The target was an ASCH domain-containing protein from Bacillota.

Target sequence: MIIIKVNEVPNSKESLKARVRRAWRMNVDRLYNQEELAAVYRGEILEVYKIISYKKDEQRPDRVAFELEEISSQLKGKKIIYKTANPATILDVTDLVFV

Starting antibody Fv, numbered sequentially along each chain: VH: EVQLVQSGAEVKKPGESLKISCKGSGYPFAYHYVGWVRQMPGKGLEWMGMIWPDFSVIRYSPSFQGQVTISADKSITTAYLQWSSLKASDTAMYYCARDPTGPRKGDVVPWGQGTLVTVSS VL: DIVMTQTPLSSPVTLGQPASISCRSSQSIVDTNGNNYLSWLQQRPGQPPRLLIYKASNRASGVPDRFSGSGAGTDFTLKISRVEAEDVGVYYCMQDLNGTITFGGGTKVEIK

The two are predicted to dock like this:
């Protein structure tokens, strides 16, 4: 699962998706078989997305942009603990620690 | 409709070069893996490698690394498989396939019709 | 490389009877999210392969419900509940855990 940390909660689902979908510095090889992305604010999962596709970011071609679709998830609203300060990371779902 | 259309059959001699093609249509070509699969006469399937056209990220099977070149041209939605010097053991049917492990969204997973390559003296 | 071993090599079946094909991987093909990256392909005579089952148990679009996949970890099974004449062909299992794909050796299903 890809984890994207946001520093503030956007006013709408559309604004949240626009915030998390693009311009992330990630190793493309690690994106293989990644199917879900969670937007997280201070450990709280705000939304879970299905990753439809990914491509070079249009404005930052050294970065990744995602095509995302909101999905129903039992993870939404849960609070997690994780150890990295990196705002974009990949975590195993089995390694998530819930509060 | 989602389709992969491959170039026609080839008859070649050992030492000759060859480039075969796989044209995708009906989907966003640049944003899916296109893989190549070899099937030798009377044998099973062998994965050769795959390409993500937008990133130009290529993954080769260890058995085919350095033996073939995989490439793509996004402007004409076409993937390629290429030999610099053919061997008689390259005689096989070659398939292209999009997302060979299955759909991530429930889309159709197309395979090309195959390209028969015959290499003989 | 992850080696995929299929049994049987050949499965002659009477029309309307079930068929069962086994696939065993040399190591677990479950990712850390619990997904089993095991697919089943069908290759009818003279045709390209087509996807039947992905992630061990999901039928691809347009695949009849007589095809079912099961298993986890290293042991996987494809079942055809009632074999029809159009089911003649070779069936392959395939793994794609880490972007390096390997196939099983194939199982020929034929009508006796």
């Amino acid at each position: 699962m890809i984890i994207i940390k946001v520093n503030e909660v956007p006013n709408s689902k559309e604004s949240l998706k626009a915030r998390v979908r693009r311009a992330w510095r990630m190793n493309v090889d690690r994106l293989y078989n990644q199917e879900e992305l969670a937007a997280v604010y201070r450990g709280e999962i705000l939304e879970v997305y299905k990753i439809i596709s990914y491509k070079k970011d249009e404005q930052r071609p050294d970065r990744v942009a995602f095509e995302l679709e909101e999905i129903s998830s039992q993870l939404k609203g849960k609070k997690i603990i994780y150890k990295t300060a990196n705002p974009a990371t990949i975590l195993d779902v089995t390694d998530l620690v819930f509060v | 409709e989602v389709q992969l259309v491959q170039s026609g059959a080839e008859v070649k001699k050992p030492g000759e070069s060859l480039k075969i093609s796989c044209k995708g249509s009906g989907y966003p070509f640049a944003y899916h893996y296109v893989g190549w699969v070899r099937q030798m006469p009377g044998k099973g399937l062998e994965w050769m490698g795959m390409i993500w056209p937008d990133f130009s990220v290529i993954r080769y099977s260890p058995s085919f690394q350095g033996q073939v070149t995989i490439s793509a041209d996004k402007s004409i939605t076409t993937a390629y498989l290429q030999w610099s010097s053919l061997k008689a053991s390259d005689t096989a049917m070659y398939y292209c396939a999009r997302d060979p492990t299955g759909p991530r969204k429930g889309d159709v997973v197309p395979w090309g019709q195959g390209t028969l390559v015959t290499v003989s003296s | 490389d992850i080696v995929m071993t299929q049994t049987p090599l050949s499965s002659p079946v009477t029309l309307g009877q079930p068929a069962s094909i086994s696939c065993r991987s040399s190591q677990s093909i479950v990712d850390t999210n619990g997904n089993n990256y095991l697919s089943w392909l069908q290759q009818r005579p003279g045709q390209p392969p087509r996807l039947l089952i992905y992630k061990a148990s999901n039928r691809a679009s347009g695949v009849p419900d007589r095809f079912s996949g099961s298993g986890a970890g290293t042991d996987f099974t494809l079942k055809i509940s009632r074999v029809e004449a159009e089911d003649v062909g070779v069936y392959y299992c395939m793994q794609d855990l880490n972007g390096t794909i390997t196939f099983g050796g194939g199982t020929k299903v034929e009508i006796k």

All structures and binding effects described here came from computation, and none was measured experimentally.

The first design changed heavy-chain tyrosine 31 to asparagine and arginine 104 to tryptophan, and computed binding went down. Tyr31 had rested against target Lys55, while Arg104 had only brushed the surface. The variant could not be placed reliably on the target, so the cause remained unclear.

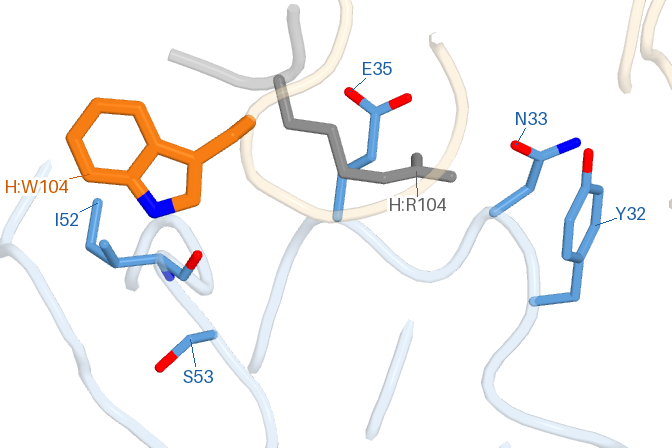
Heavy-chain arginine 104 (old side chain, gray) to tryptophan (new, orange), with target Tyr32, Glu35 and Ile52 (blue). Throughout, dashed lines are the polar contacts of just the one model drawn; some don't hold up in repeat predictions, and the text doesn't count them.

Changing heavy-chain arginine 104 to serine and light-chain asparagine 35 to tyrosine left computed binding about level with the start. Ser104 grazed target Glu35 and Lys50, and Tyr35 grazed target Glu35 and Glu36. Neither position had held a firm contact to lose.

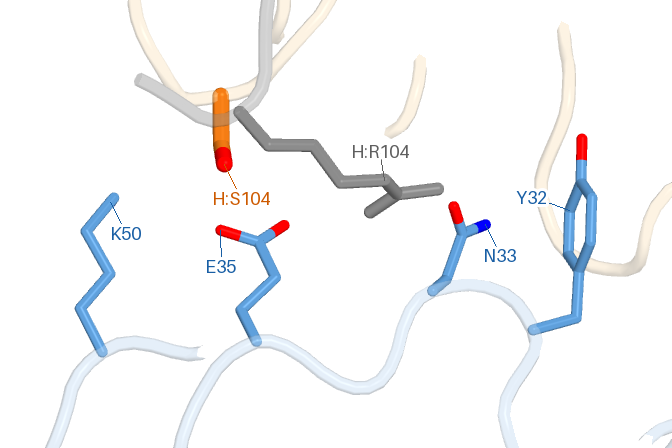
Heavy-chain arginine 104 to serine, near target Glu35 and Lys50.

The replacement of light-chain threonine 32 to asparagine was predicted to be tolerated. Both small polar residues touched and hydrogen-bonded to target Asp92, and losing a backbone bond to target Thr94 had no apparent cost.

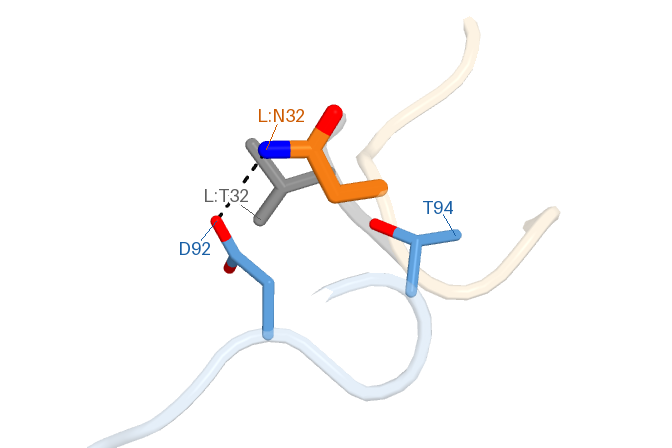
Light-chain threonine 32 to asparagine, with target Asp92 and Thr94.

With heavy-chain tyrosine 33 changed to phenylalanine and aspartate 54 to serine, the modelled interface deteriorated sharply. Tyr33 had lain against target Tyr32, and Asp54 had hydrogen-bonded to the backbone of target Lys56. Removing the hydroxyl or the carboxylate may have mattered, but there was no dependable structure to consult.

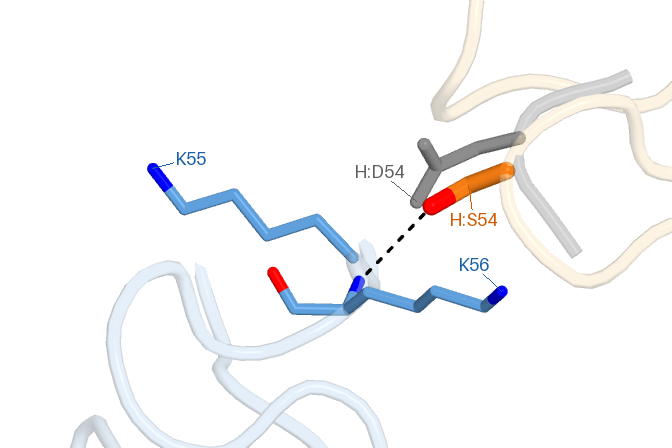
Heavy-chain aspartate 54 to serine, beside target Lys55 and Lys56.

A design taking heavy-chain valine 57 to leucine and light-chain tyrosine 37 to arginine was expected to be a stronger binder, and became the running best. The longer leucine settled against target Val28 and Asp29, which valine had scarcely reached. Arg37 stayed against target Asn33 and exchanged tyrosine's hydrogen bonds for a salt bridge with target Glu35. Closer packing, charge pairing or both could explain the gain.

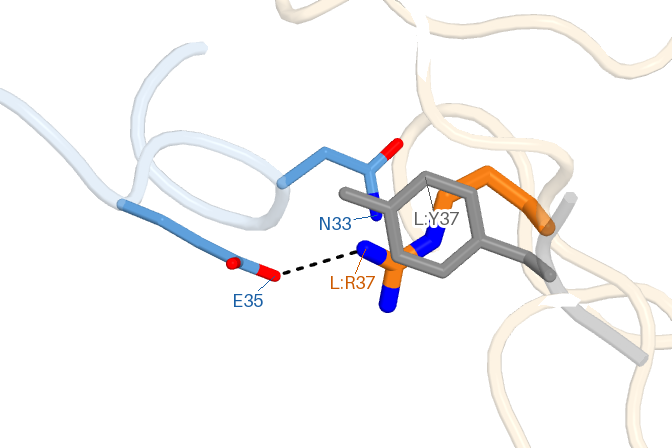
Light-chain tyrosine 37 to arginine, with target Asn33 and Glu35.

Next, heavy-chain tryptophan 52 was changed to histidine, and computed binding went up greatly. Histidine kept the packing against target Tyr54 and added a hydrogen bond to its backbone. The smaller ring probably brought a nitrogen to a spot that the bulky indole could not use. This replacement was carried forward.

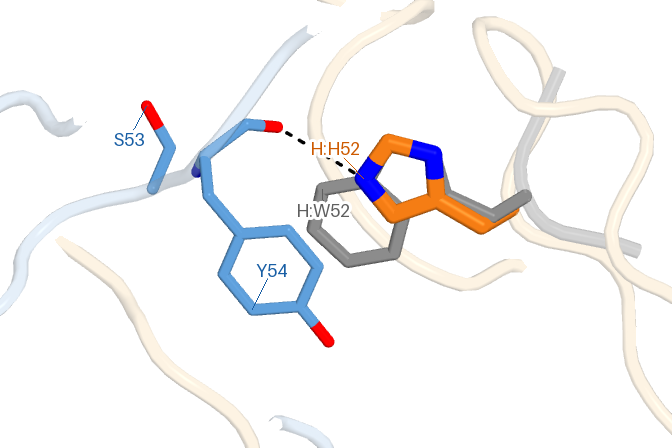
Heavy-chain tryptophan 52 to histidine, beside target Ser53 and Tyr54.

Changing heavy-chain histidine 32 to serine and light-chain asparagine 33 to tryptophan was predicted to be severely damaging. Serine lost a faint contact with target Ile52 and Ser53. Tryptophan traded hydrogen bonds to the backbone of target Met1 and Asn33 for packing against target Met1, Glu36, Leu75 and Val93. Other light-chain bonds to target Gln34 and Tyr32 vanished, suggesting that its bulk disturbed a polar network.

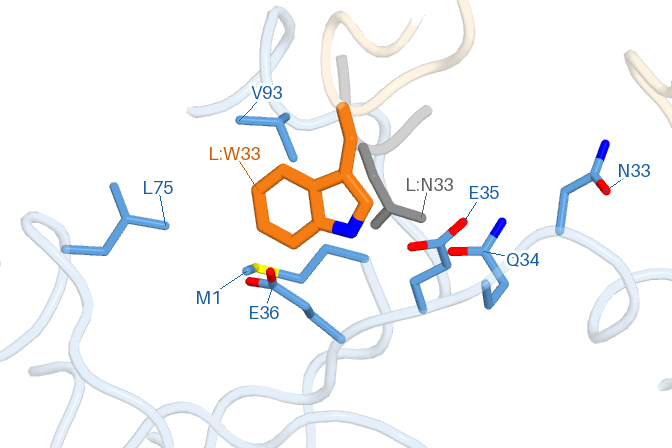
Light-chain asparagine 33 to tryptophan, among target Met1, Glu36, Leu75 and Val93.

When heavy-chain tyrosine 33 went to tryptophan and light-chain glycine 34 to aspartate, computed binding hardly moved. Tryptophan, also an aromatic hydrogen-bond donor, preserved the packing against target Tyr32 and the bond to target Tyr54. Asp34, like glycine, merely skimmed target Val93.

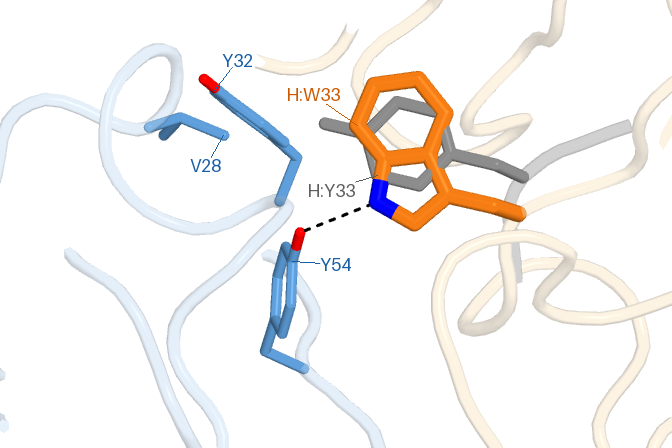
Heavy-chain tyrosine 33 to tryptophan, with target Tyr32 and Tyr54.

Heavy-chain aspartate 54 to glutamate, together with aspartate 99 to proline, was predicted to be tolerated. Glu54 retained both the negative charge and the bond to the backbone of target Lys56. Pro99 still touched target Tyr32 but could not hydrogen-bond to it, a loss that new contacts along the same loop may have offset.

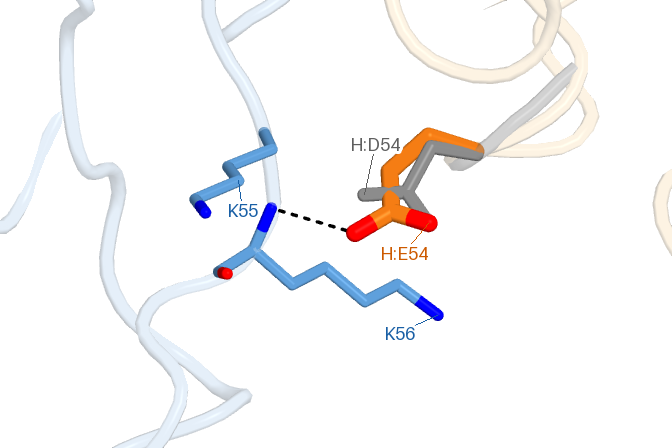
Heavy-chain aspartate 54 to glutamate, beside target Lys55 and Lys56.

The design changing heavy-chain aspartate 54 to glutamine and light-chain threonine 32 to phenylalanine was expected to be a much weaker binder. Gln54 kept aspartate's contacts but offered no negative charge to target Lys55 and Lys56. Phe32 remained against target Asp92 while losing hydrogen bonds to target Gln34 and Val93. Either replacement could have been responsible.

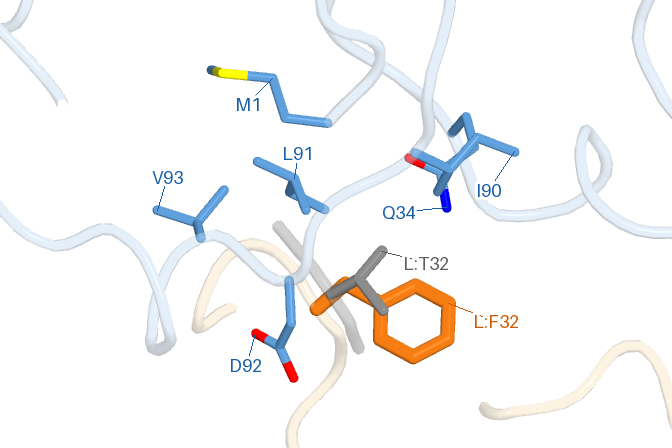
Light-chain threonine 32 to phenylalanine, with target Gln34, Asp92 and Val93.

Changing heavy-chain arginine 104 to lysine made little difference to computed binding. Both residues bonded to target Lys50 through their own backbone, which plausibly made the side chain unimportant.

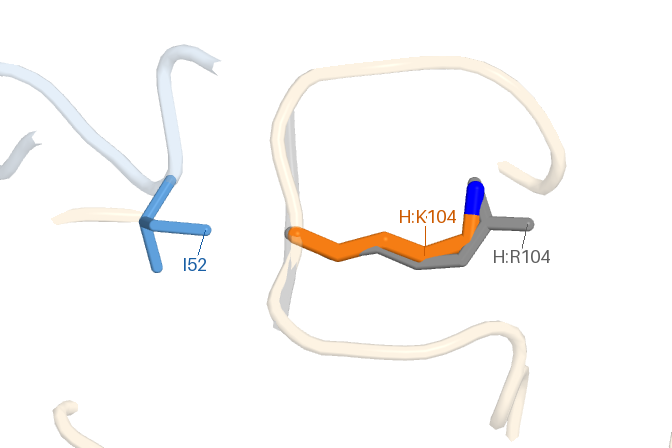
Heavy-chain arginine 104 to lysine, near target Ile52.

Heavy-chain aspartate 54 to glutamine was then paired with light-chain arginine 37 to threonine, and computed binding went down steeply. The short threonine lost contact with target Asn33 and Glu35, while Gln54 again kept its contacts without the charge. The salt bridge from heavy-chain Arg59 to target Asp29 also disappeared. Poorer charge matching was a likely cause, though neither replacement was isolated.

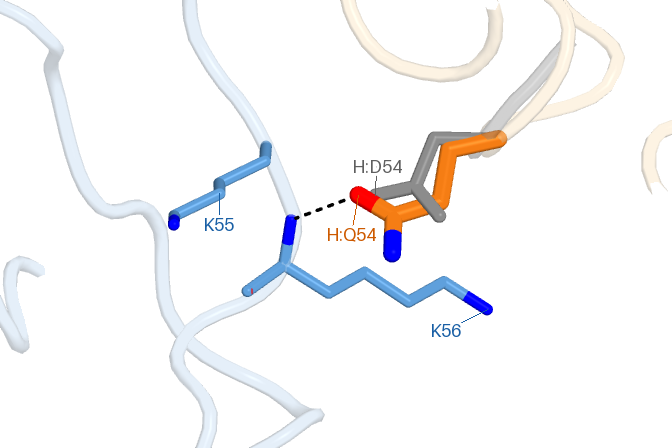
Heavy-chain aspartate 54 to glutamine, beside target Lys55 and Lys56.

Light-chain asparagine 33 to valine was predicted to be tolerated. Valine gave up the bonds to the target backbone and nestled against the hydrophobic target residues Met1 and Val93. Those bonds therefore seemed dispensable, pointing to size, or the accompanying serine, as the trouble in the design with tryptophan here.

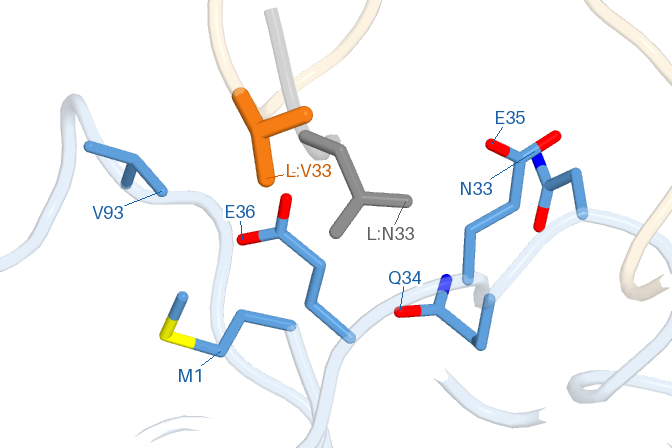
Light-chain asparagine 33 to valine, with target Met1, Asn33 and Val93.

With heavy-chain threonine 101 changed to glutamine and proline 103 to leucine, the modelled interface improved, giving a new running best. Threonine had hardly reached the target, whereas the longer glutamine lay against target Tyr32 and hydrogen-bonded to the backbone of target Leu31, Tyr32 and Gln34. Leu103 bonded through its own backbone to target Lys50, where proline had made no lasting contact. Removing proline's ring may have freed the loop, but the two contributions could not be separated.

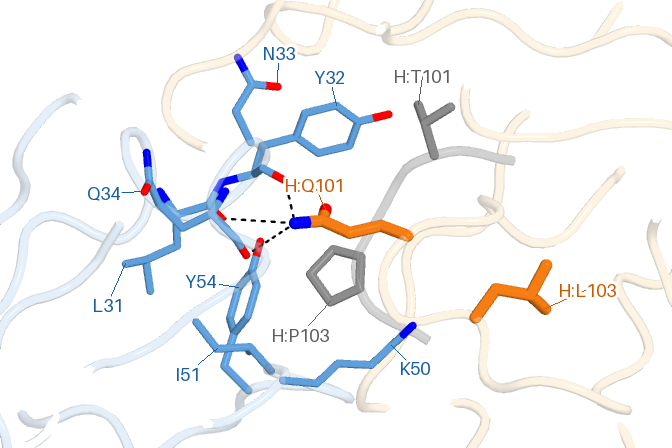
Heavy-chain threonine 101 to glutamine and proline 103 to leucine, with target Leu31, Tyr32, Gln34 and Lys50.

A design taking heavy-chain glycine 102 to tyrosine and light-chain aspartate 96 to glutamate was expected to bind about as well as the running best. Tyr102 packed widely and bonded to the backbone of target Leu31 and Gln34, while Glu96 shifted from target Tyr32 to Asn33. Heavy-chain Gln101 lost its own bond to target Gln34, so the new contacts may partly have displaced existing ones.

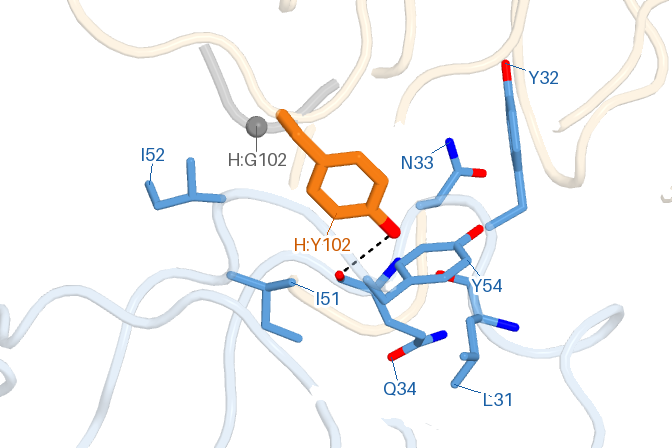
Heavy-chain glycine 102 to tyrosine, among target Leu31, Gln34, Ile52 and Tyr54.

After heavy-chain aspartate 99 was changed to serine, computed binding held steady. Serine kept the hydrogen bond to target Tyr32 without the packing. Since proline had also been accommodated, this position seemed not to need a charge.

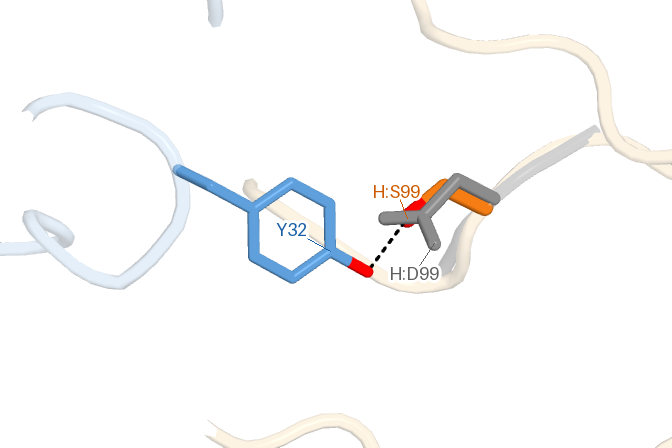
Heavy-chain aspartate 99 to serine, beside target Tyr32.

Changing heavy-chain aspartate 54 to leucine and leucine 57 to tyrosine made the modelled interface deteriorate greatly. Leu54 touched target Lys55 but lost the bond to the backbone of target Lys56, and heavy-chain His52 lost its bond to target Tyr54. Tyr57 still covered target Val28 and Asp29, making position 54 the likelier, though unproven, cause.

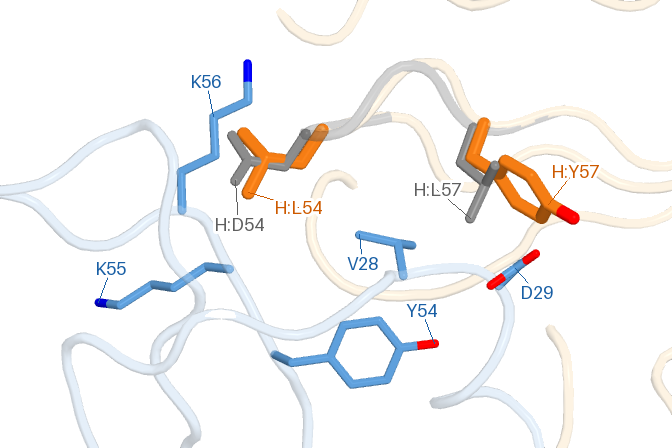
Heavy-chain aspartate 54 to leucine and leucine 57 to tyrosine, with target Val28, Asp29, Lys55 and Lys56.

On its own, heavy-chain arginine 104 to tryptophan was predicted to be tolerated, without gain. In the running best, arginine touched target Ile52 and formed salt bridges with target Glu67 and Glu69. Tryptophan instead spread across target Lys50, Ile52, Glu69 and Ile71, apparently an even trade. This cast suspicion on the loss of heavy-chain Tyr31 in the first design, although the surrounding sequence had since changed.

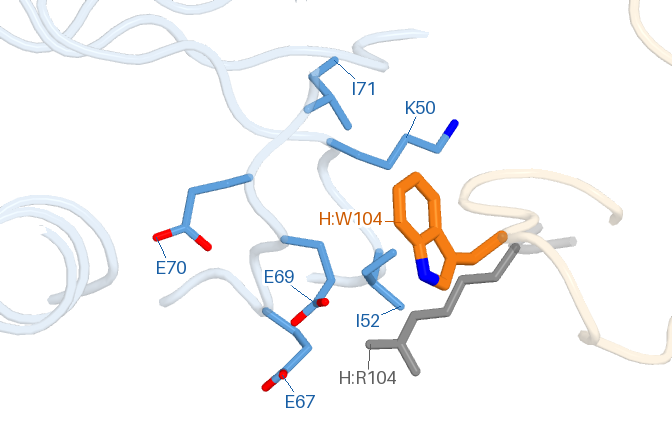
Heavy-chain arginine 104 to tryptophan, among target Lys50, Ile52, Glu67 and Glu69.

The best design overall carried heavy-chain His52, Leu57, Gln101 and Leu103 with light-chain Arg37, and was expected to be a much stronger binder than the start.

Final sequence: VH: EVQLVQSGAEVKKPGESLKISCKGSGYPFAYHYVGWVRQMPGKGLEWMGMIHPDFSLIRYSPSFQGQVTISADKSITTAYLQWSSLKASDTAMYYCARDPQGLRKGDVVPWGQGTLVTVSS VL: DIVMTQTPLSSPVTLGQPASISCRSSQSIVDTNGNNRLSWLQQRPGQPPRLLIYKASNRASGVPDRFSGSGAGTDFTLKISRVEAEDVGVYYCMQDLNGTITFGGGTKVEIK

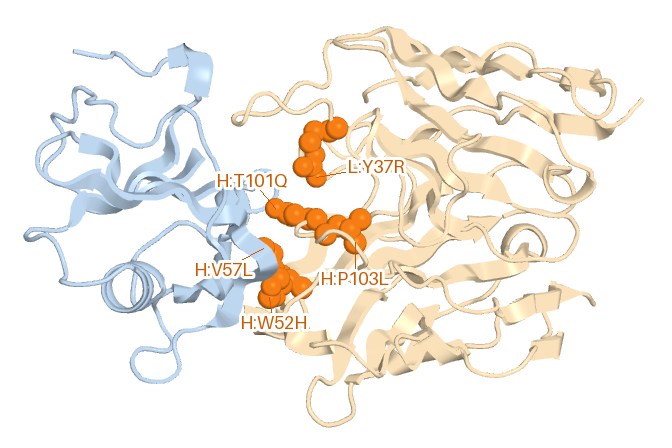
The final complex, with the target pale blue, the binder pale orange and side chains that differ from the start as orange spheres.

The predictions favored a binder that hydrogen-bonded to the target's exposed backbone and matched nearby charges. The clearest case was heavy-chain His52 against target Tyr54. Paired replacements also supported an acidic heavy-chain residue 54 beside target Lys55 and Lys56, light-chain Arg37 opposite target Glu35, heavy-chain Leu57 against target Val28, and heavy-chain Gln101 and Leu103 near target Tyr32 and Lys50. Heavy-chain positions 99 and 104 accepted varied side chains, and extra packing alone did not ensure a gain. The models disfavored designs that removed the charge at heavy-chain 54, gave up heavy-chain Tyr31, shortened light-chain Arg37 to threonine or put large aromatic rings at light-chain 32 or 33, although each of these was tested only alongside another replacement.